Side-chain substitutions in a minibinder against a GNAT domain protein

The target was an acetyltransferase (GNAT) domain-containing protein from Cognatishimia.

Target sequence: MSAPIIRDATATDAEAISDVLVRSITELCSADHKNEPALLEGWLANKSPQHIRDMINAGAHMRVGVASGEIQSVGCYSSDGQIQLLYVAPEARGKGQSTALLESKEMELQAAGHSGISLVSSRTAESFYLARGWQLDGDRVACYSSDGQPMRKTLTPTKA

Starting binder sequence: SDEEEEEELEEIAEEVLEELEEEGNGYDSESIREIVKRIAERNGLTPEQTRKLRLKVMLELFNFAA

Co-folded model of the target and the binder:
């Protein structure tokens, strides 16, 4: 099994990215939406191909993990240390895709001298981040169709 | 009450989202931070309320690291 290739997303990736997000949310995140139509619809409302193109064109830094010529994971990150999205296709689960995207960004920020990185975790992913050295960062936050757990990880500066 | 605060913060989050859409660059981290700060100040929010507001806005724009 070869490691996934991580690259920047472009607007032409929007259909494949949307497909990964929709399938990941629908099939892997039932702990969060409970298969309740209103919760699921709320979670998916901003995951259309056009929305993804709009995000990329408006300056969102989105990366994809590619294996066997197919986009199988999607991450959206900020230069100041926030992971805004991180999802994996159902068929790629357990094959290191999410870990590769996460570690790629952690290493980048560490090399740039950042002391920490943060995110808001779904219920589904919380144990994944805990296992990788992330810590809870305050109380759960909720809005309309979703709630999540703020988390943070301290980055060790590289030797100058 | 906690319920009233949550409802108020959700309404203010909608105000933030509307302003981000009007500016056309609502997914870049600096724009989000600046607009959240401006609207939080306009509404007299405490630092803790401002943090909650920012997190609510992030949830609505991006959802999660899942």
């Amino acid at each position: 099994m070869s490691a996934p290739i991580i690259r920047d997303a472009t607007a032409t990736d929007a259909e494949a990215i949307s497909d990964v997000l929709v399938r990941s949310i629908t099939e892997l995140c039932s702990a969060d939406h409970k298969n309740e139509p209103a919760l699921l619809e709320g979670w998916l409302a901003n995951k259309s191909p056009q929305h993804i193109r709009d995000m990329i064109n408006a300056g969102a830094h989105m990366r994809v993990g590619v294996a066997s010529g197919e986009i199988q994971s999607v991450g959206c990150y900020s230069s100041d240390g926030q992971i805004q999205l991180l999802y994996v296709a159902p068929e790629a689960r357990g094959k290191g895709q999410s870990t590769a995207l996460l570690e790629s960004k952690e290493m980048e920020l560490q090399a740039a001298g950042h002391s920490g990185i943060s995110l808001v975790s779904s219920r589904t992913a919380e144990s994944f981040y805990l296992a990788r050295g992330w810590q809870l960062d305050g109380d759960r936050v909720a809005c309309y169709s979703s709630d999540g757990q703020p988390m943070r990880k301290t980055l060790t500066p590289t030797k100058a | 009450s906690d319920e009233e605060e949550e409802e108020e913060l959700e309404e203010i989050a909608e105000e933030v989202l509307e302003e981000l859409e009007e500016e056309g660059n609502g997914y870049d981290s600096e724009s989000i931070r600046e607009i959240v700060k401006r609207i939080a100040e306009r509404n007299g929010l405490t630092p803790e309320q401002t943090r909650k507001l920012r997190l609510k806005v992030m949830l609505e724009l991006f959802n999660f690291a899942a």

All structures here were computed, and every verdict on binding is a prediction from a modelled interface, not a measurement.

1. The starting binder was the first reference. K56Y changed a third-helix lysine that touched target Ala142 and Cys143. A65F changed a tail alanine that lay against target Leu119 and Tyr129 and made backbone hydrogen bonds with Val120 and Ser122. As for this pair, the binder ended up with far worse predicted binding. No reliable pose emerged; either new ring may have been too bulky.

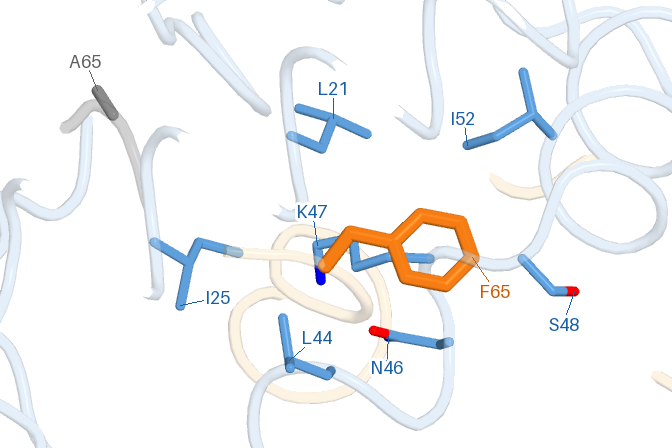
A65F laid onto the reference pose near target Leu44, Asn46 and Lys47, with the old side chain gray, the new one orange and target residues blue. These views use one predicted model apiece and draw its polar contacts as dashes; the discussion ignores those that don't recur across predictions.

2. E11A removed a first-helix glutamate with no stable contact, and L55I altered a third-helix leucine resting on target Val141 and Pro150. Y27R replaced a loop tyrosine that hydrogen-bonded to target His51 and covered Met55, Ala58 and Ala60. If all three were made, the prediction ran, the binder would bind far worse. Its placement became uncertain, possibly because charged arginine suited that largely nonpolar patch poorly.

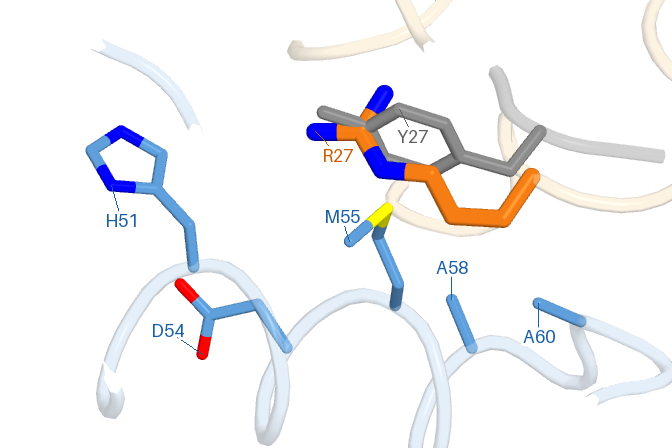
Y27R beside target His51, Met55, Ala58 and Ala60.

3. L55D put an acid at the binder's contact with target Val141 and Pro150, while A65L enlarged the alanine beside target Leu119 and Tyr129. Of note, predicted binding went down. The binder adopted a different pose, with Asp55 hydrogen-bonded to target Ser79 and Leu65 against target Trp43 and Val120 through Ser122. The charge, the bulk or both probably disfavored the original fit.

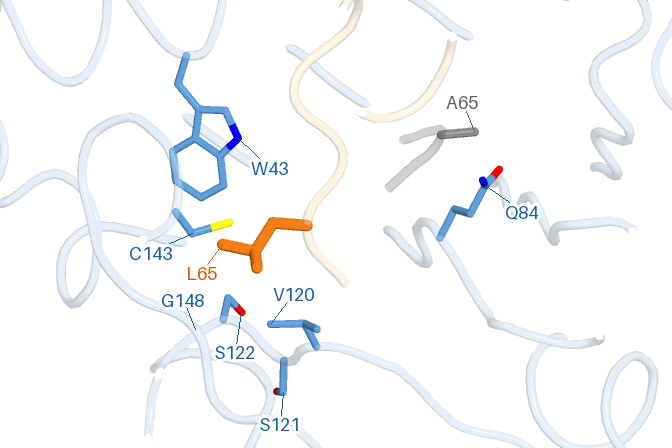
A65L, with the old binder laid onto the new pose, near target Trp43, Val120 and Ser122.

4. Y27L removed the ring beside target His51 and Met55, and R51N removed a salt bridge to target Asp137. F62S replaced the phenylalanine ending the third helix, which nestled against target Met55, Cys76 and Gln84. For this mutant, modelled binding ended up far worse, with no trustworthy pose. Losing both aromatic groups around target Met55 was a plausible cause.

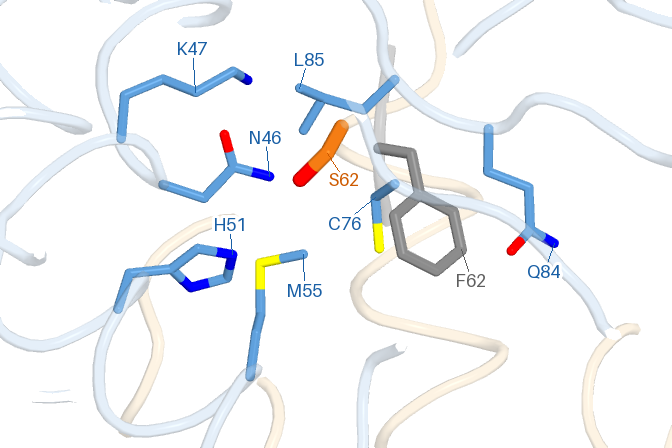
F62S near target Met55, Cys76, Gln84 and Leu85.

5. E60L replaced a third-helix glutamate lying against target Cys143 and Tyr144. A66G trimmed the terminal alanine, which touched target Tyr87 and shared a backbone hydrogen bond with Leu86. With both made, the binder was expected to bind far worse. The complex could not be modelled with confidence, and neither substitution could be singled out.

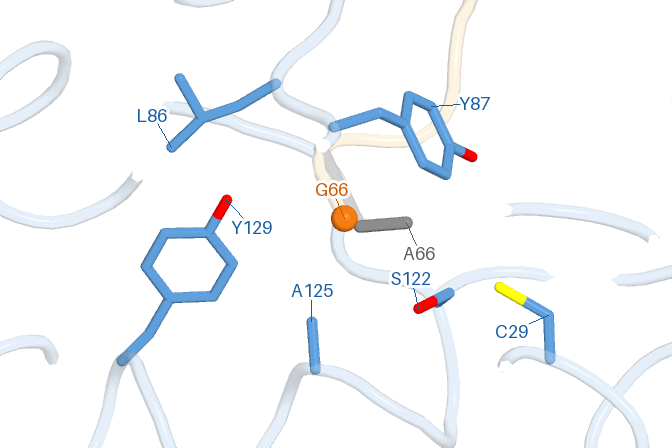
A66G near target Leu86, Tyr87 and Ser122.

6. K52R changed a third-helix lysine that only grazed target Val141, and L55V shortened the leucine on target Val141 and Pro150. Here predicted binding went down. Arg52 stayed peripheral, and Val55 kept both contacts and added target Val120, but binder Ala65 lost its backbone bond to target Ser122. The smaller valine may have seated the helix differently, at a cost to the tail.

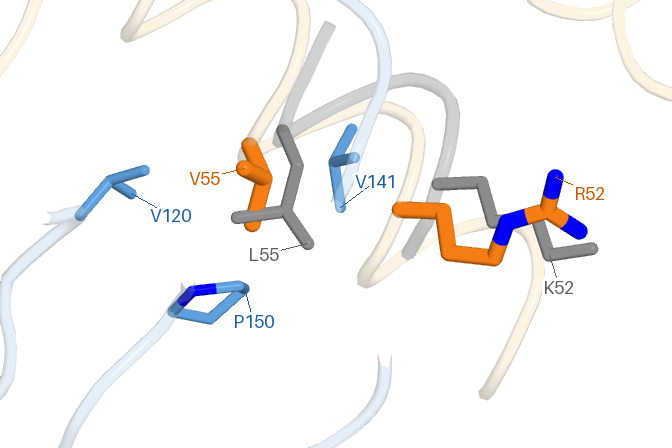
L55V and K52R near target Val120, Val141 and Pro150.

7. F64N replaced a tail phenylalanine that contacted target Trp43, Val120 through Ser122, and Ser146 through Gly148. A65I and A66W enlarged the alanines whose backbones bonded to target Val120, Ser122 and Leu86. As for this rebuilt tail, the binder ended up with far worse computed binding. No dependable pose was found, suggesting that the site resisted the added bulk, the lost nonpolar contact, or both.

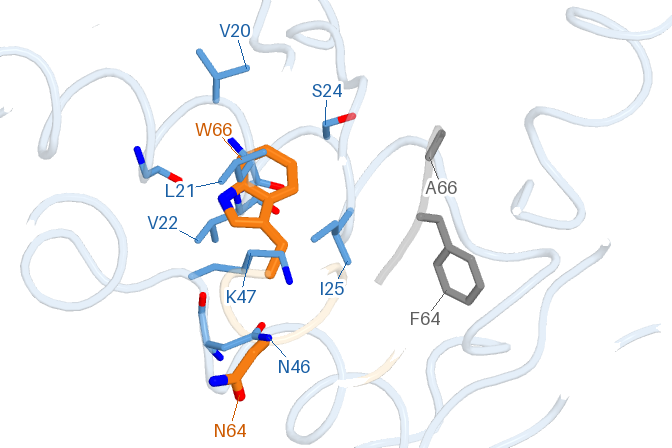
A66W and F64N laid onto the reference pose, near target Leu21, Ile25 and Asn46.

8. E6S changed a first-helix glutamate that brushed target Ala142, and E14A removed one that hydrogen-bonded to target Tyr144. A66G again took away the methyl group beside target Tyr87. If these were combined, the binder was predicted to bind far worse. Its position was unresolved; loosening the first helix and the tail together may have been too costly.

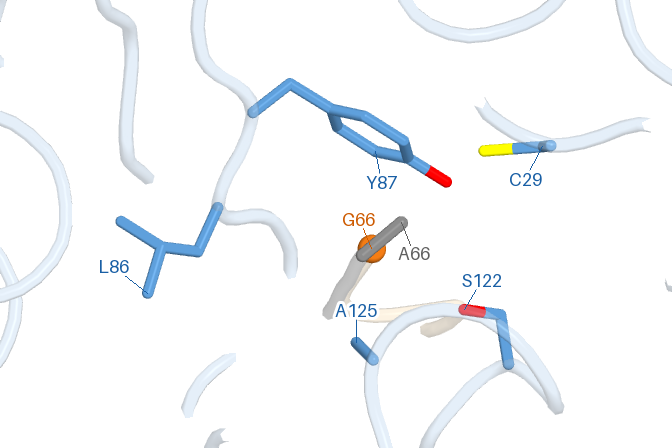
A66G beside target Leu86, Tyr87 and Ala125.

9. E10T replaced a first-helix glutamate touching target Cys143, and F62H put a more polar ring where phenylalanine met target Met55, Cys76 and Gln84. Predicted binding went down. Thr10 touched target Tyr144, while His62 turned to target Gly42 and Trp43, and binder Phe64 lost part of its packing. Histidine apparently could not fill phenylalanine's nonpolar site.

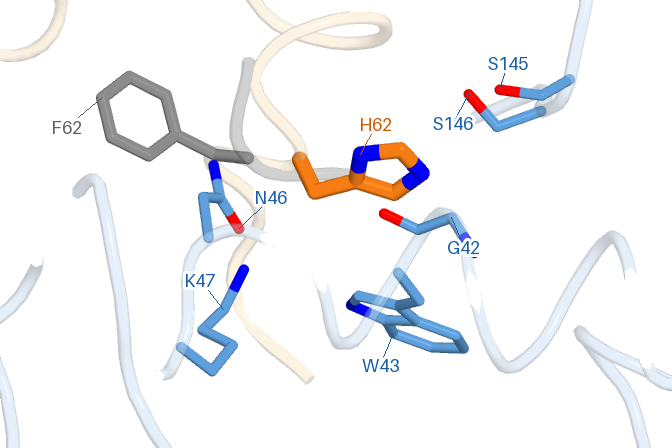
F62H, with the old binder laid onto the new pose, near target Gly42, Trp43 and Lys47.

10. E10D shortened the glutamate at target Cys143, K52V replaced the lysine skimming target Val141, and L55I reshaped the leucine on target Val141 and Pro150. As for this trio, the binder ended up with better predicted binding, and it became the reference. Asp10 had no stable contact, and binder Glu14 left target Tyr144. However, Val52, Ile55 and Lys56 all pressed on target Val141, and binder Arg54 formed a salt bridge with target Asp80. Fuller nonpolar cover of Val141 probably helped, and the result cast doubt on L55I as the cause of mutant 2's decline.

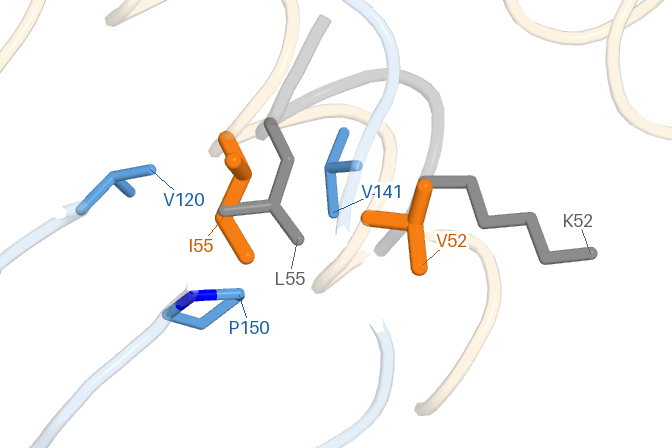
L55I and K52V near target Val120, Val141 and Pro150.

11. G24F added a ring to a loop glycine that lightly touched target Ala58, and A65N made the alanine beside target Leu119 and Tyr129 larger and polar. With these in place, the binder was expected to bind far worse. Phe24 found no lasting partner, and Asn65 moved to target Cys29 and Tyr87, losing the backbone bonds to Val120 and Ser122. Binder Tyr27 and Asp28 also lost backbone bonds to target Ala58, so both regions seemed to have been disturbed.

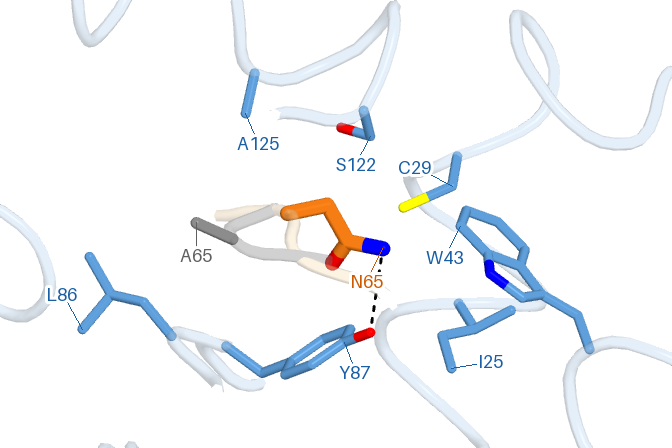
A65N near target Cys29, Tyr87 and Ser122.

12. L61H replaced a third-helix leucine in faint contact with target Met55, and A65L again enlarged the alanine by target Leu119 and Tyr129. On this pair, predicted binding went far down. The model gave no firm pose, consistent with limited room at binder position 65, although the histidine could also have contributed.

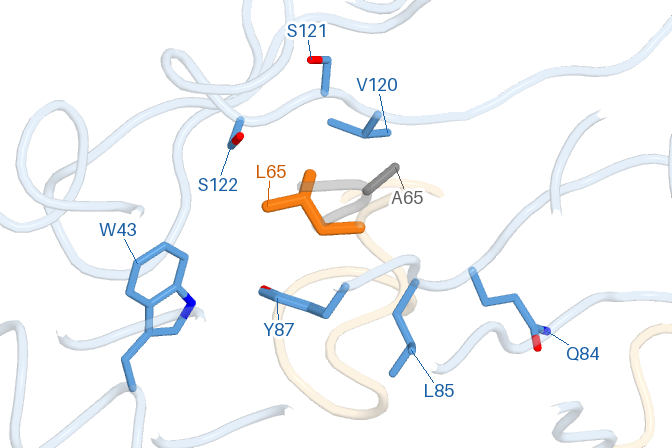
A65L laid onto the reference pose near target Trp43, Tyr87 and Val120.

13. G26A changed a loop glycine at the edge of target Ala58. F64P replaced the ring now touching target Trp43, Ser122, Asp147 and Gly148, and A66G trimmed the alanine on target Tyr87. For this mutant, modelled binding ended up about as good as before, and the reference stood. Ala26 remained marginal. Pro64 kept target Trp43 and Ser122, and its backbone bonded to Tyr87, while Gly66 bonded to target Leu86 and Ser122. These bonds may have offset binder Ala65's lost packing on target Leu119 and Tyr129.

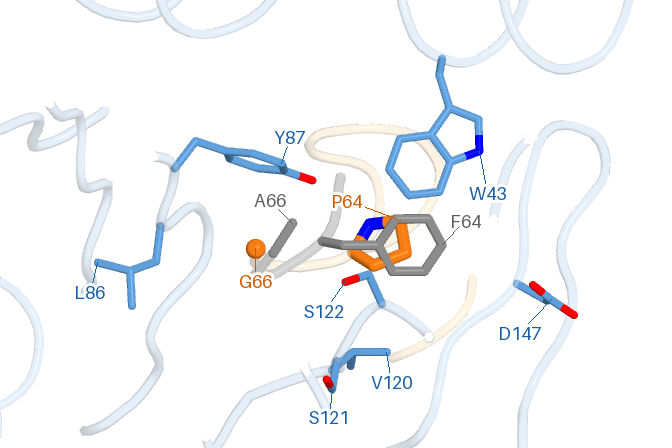
F64P and A66G near target Trp43, Leu86, Tyr87 and Ser122.

14. D28T changed a loop aspartate whose backbone bonded to target Ala58, and A65I put a branched side chain beside target Leu119 and Tyr129. If both were made, the binder was predicted to bind worse. The pose shifted: Ile65 moved to target Trp43 and Ser122, Thr28 lost contact, and binder Tyr27 left target His51 and Met55. Isoleucine may have been too large for alanine's place.

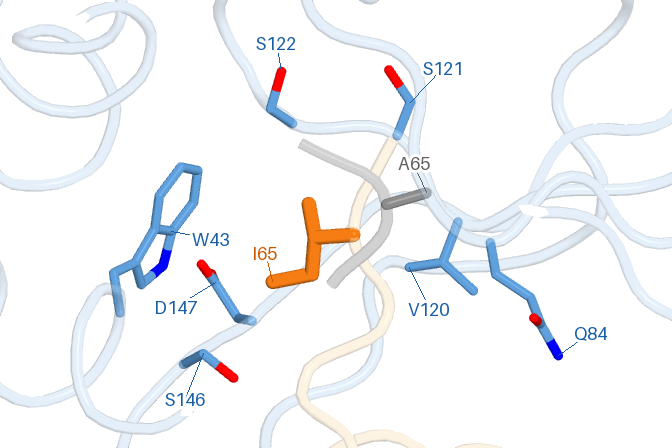
A65I, with the old binder laid onto the new pose, near target Trp43, Val120 and Ser122.

15. R54Y removed the third helix's salt bridge to target Asp80, L61I altered the leucine grazing target Met55, and A66Q lengthened the alanine at target Leu86 and Tyr87. Here computed binding fell sharply. No convincing pose remained; the lost charge pair and a crowded terminus were both possible reasons.

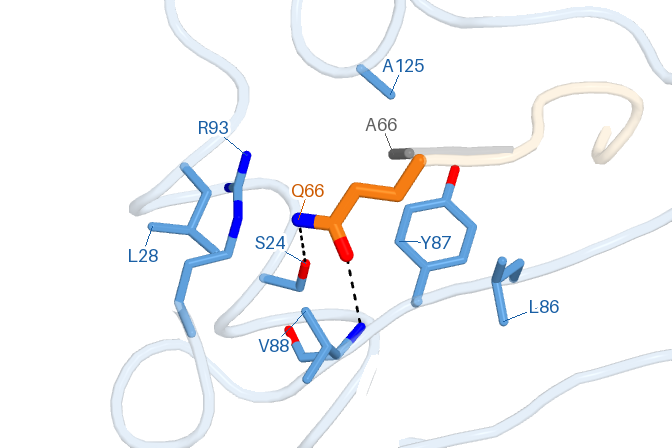
A66Q near target Leu86, Tyr87 and Arg93.

16. R51F replaced the third-helix arginine paired with target Asp137, and F64P again replaced the ring at target Trp43, Ser122, Asp147 and Gly148. As for these two, the binder ended up with better predicted binding, making this the reference. Phe51 lay on target Pro150, extending the helix's nonpolar face. Pro64 touched target Trp43, Ser121 and Ser122, with a backbone bond to Tyr87. Proline may have stiffened the tail, but given mutant 13's unchanged result, it could not take the credit alone.

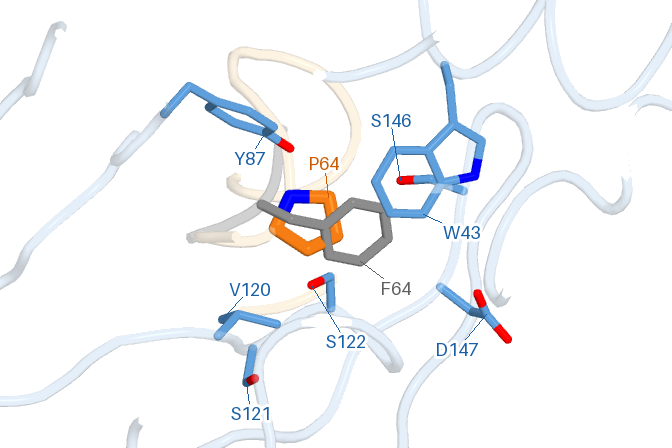
F64P near target Trp43, Tyr87, Ser121 and Ser122.

17. A13F enlarged a first-helix alanine just reaching target Cys143. Y27A stripped the ring from target His51, Met55, Ala58 and Ala60, and P64L replaced the proline on target Trp43. With all three made, the binder was expected to bind far worse. It had no well-defined pose, as with both earlier mutants lacking Tyr27, which pointed to that ring without isolating it.

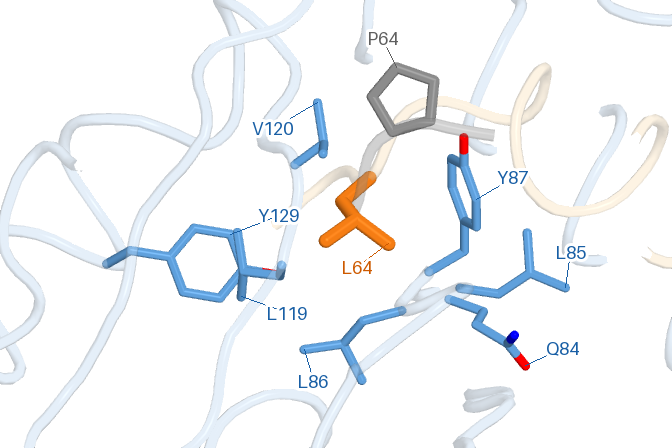
P64L near target Leu85, Leu86, Tyr87 and Val120.

18. E6D shortened the glutamate brushing target Ala142, and S31T changed a second-helix serine with no stable contact. N63G removed a tail asparagine that hydrogen-bonded to target Trp43 and Lys47 and touched Tyr87. On this set, predicted binding went up, and it became the reference. Asp6 and Thr31 made no lasting contacts and Gly63 only faint ones, but backbone bonds formed from binder Gly26 to target Ala58 and from binder Ala65 to target Leu86. Glycine's flexibility may have let the tail settle, though the substitutions were not tested separately.

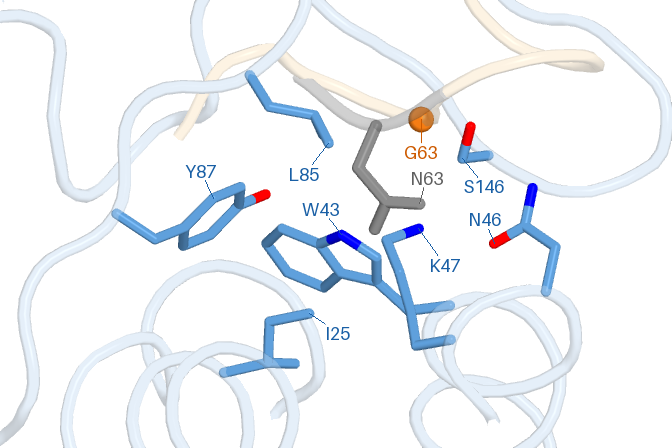
N63G near target Trp43, Asn46, Lys47 and Tyr87.

19. M58Q changed a third-helix methionine that skimmed target Gln82 and Gln84, and A66G trimmed the alanine that touched target Tyr87 and bonded to Ser122. As for this pair, the binder ended up with about the same predicted binding, so the reference was kept. Gln58 stayed peripheral, and Gly66 lost the Tyr87 contact but kept the bonds to Ser122. The backbone seemed to matter more here than the methyl group.

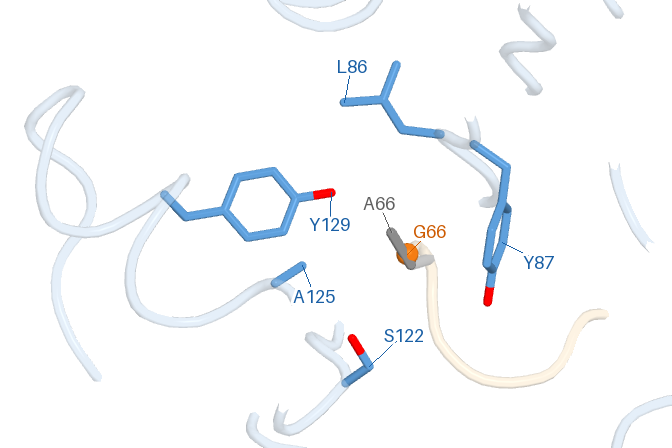
A66G near target Leu86, Tyr87 and Ser122.

Mutant 18 was the best design overall, with a confidently modelled interface and far better predicted binding than the start. It carried E6D, E10D, S31T, R51F, K52V, L55I, N63G and F64P.

Final binder sequence: SDEEEDEELDEIAEEVLEELEEEGNGYDSETIREIVKRIAERNGLTPEQTFVLRIKVMLELFGPAA

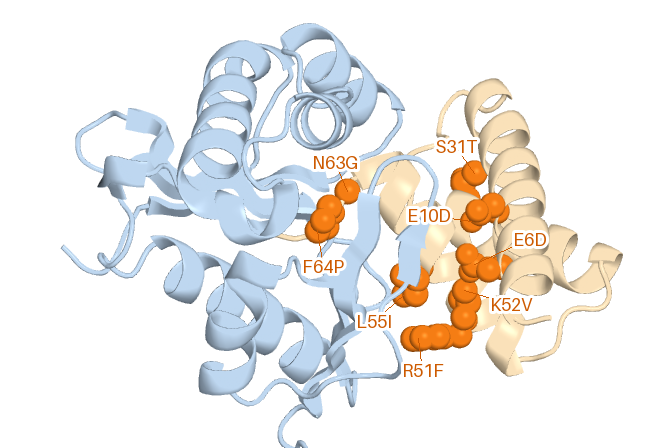
The final complex, with the target pale blue, the binder pale orange and side chains that differ from the start as orange spheres.

For this target, the predictions favored a nonpolar third-helix face, with binder Phe51, Val52, Ile55 and Leu59 covering target Val120, Val141 and Pro150. They favored keeping binder Tyr27 and Phe62 as aromatic groups around target Met55, with the tyrosine hydrogen-bonded to target His51. Polar contacts completed the interface, including binder Arg33 with target Asp80 and binder Glu60 with target Tyr144 and Ser145.

In the tail, they favored a compact Gly63, Pro64, Ala65 and Ala66, with the proline on target Trp43 and the backbone bonding to target Leu86, Tyr87, Val120 and Ser122. Glycine at binder position 66 was tolerated in some combinations but brought no gain. The predictions disfavored anything larger than alanine at positions 65 and 66, the loss of Tyr27 or Phe62, and aspartate or valine at position 55, although each of these lessons came from mutants with more than one substitution.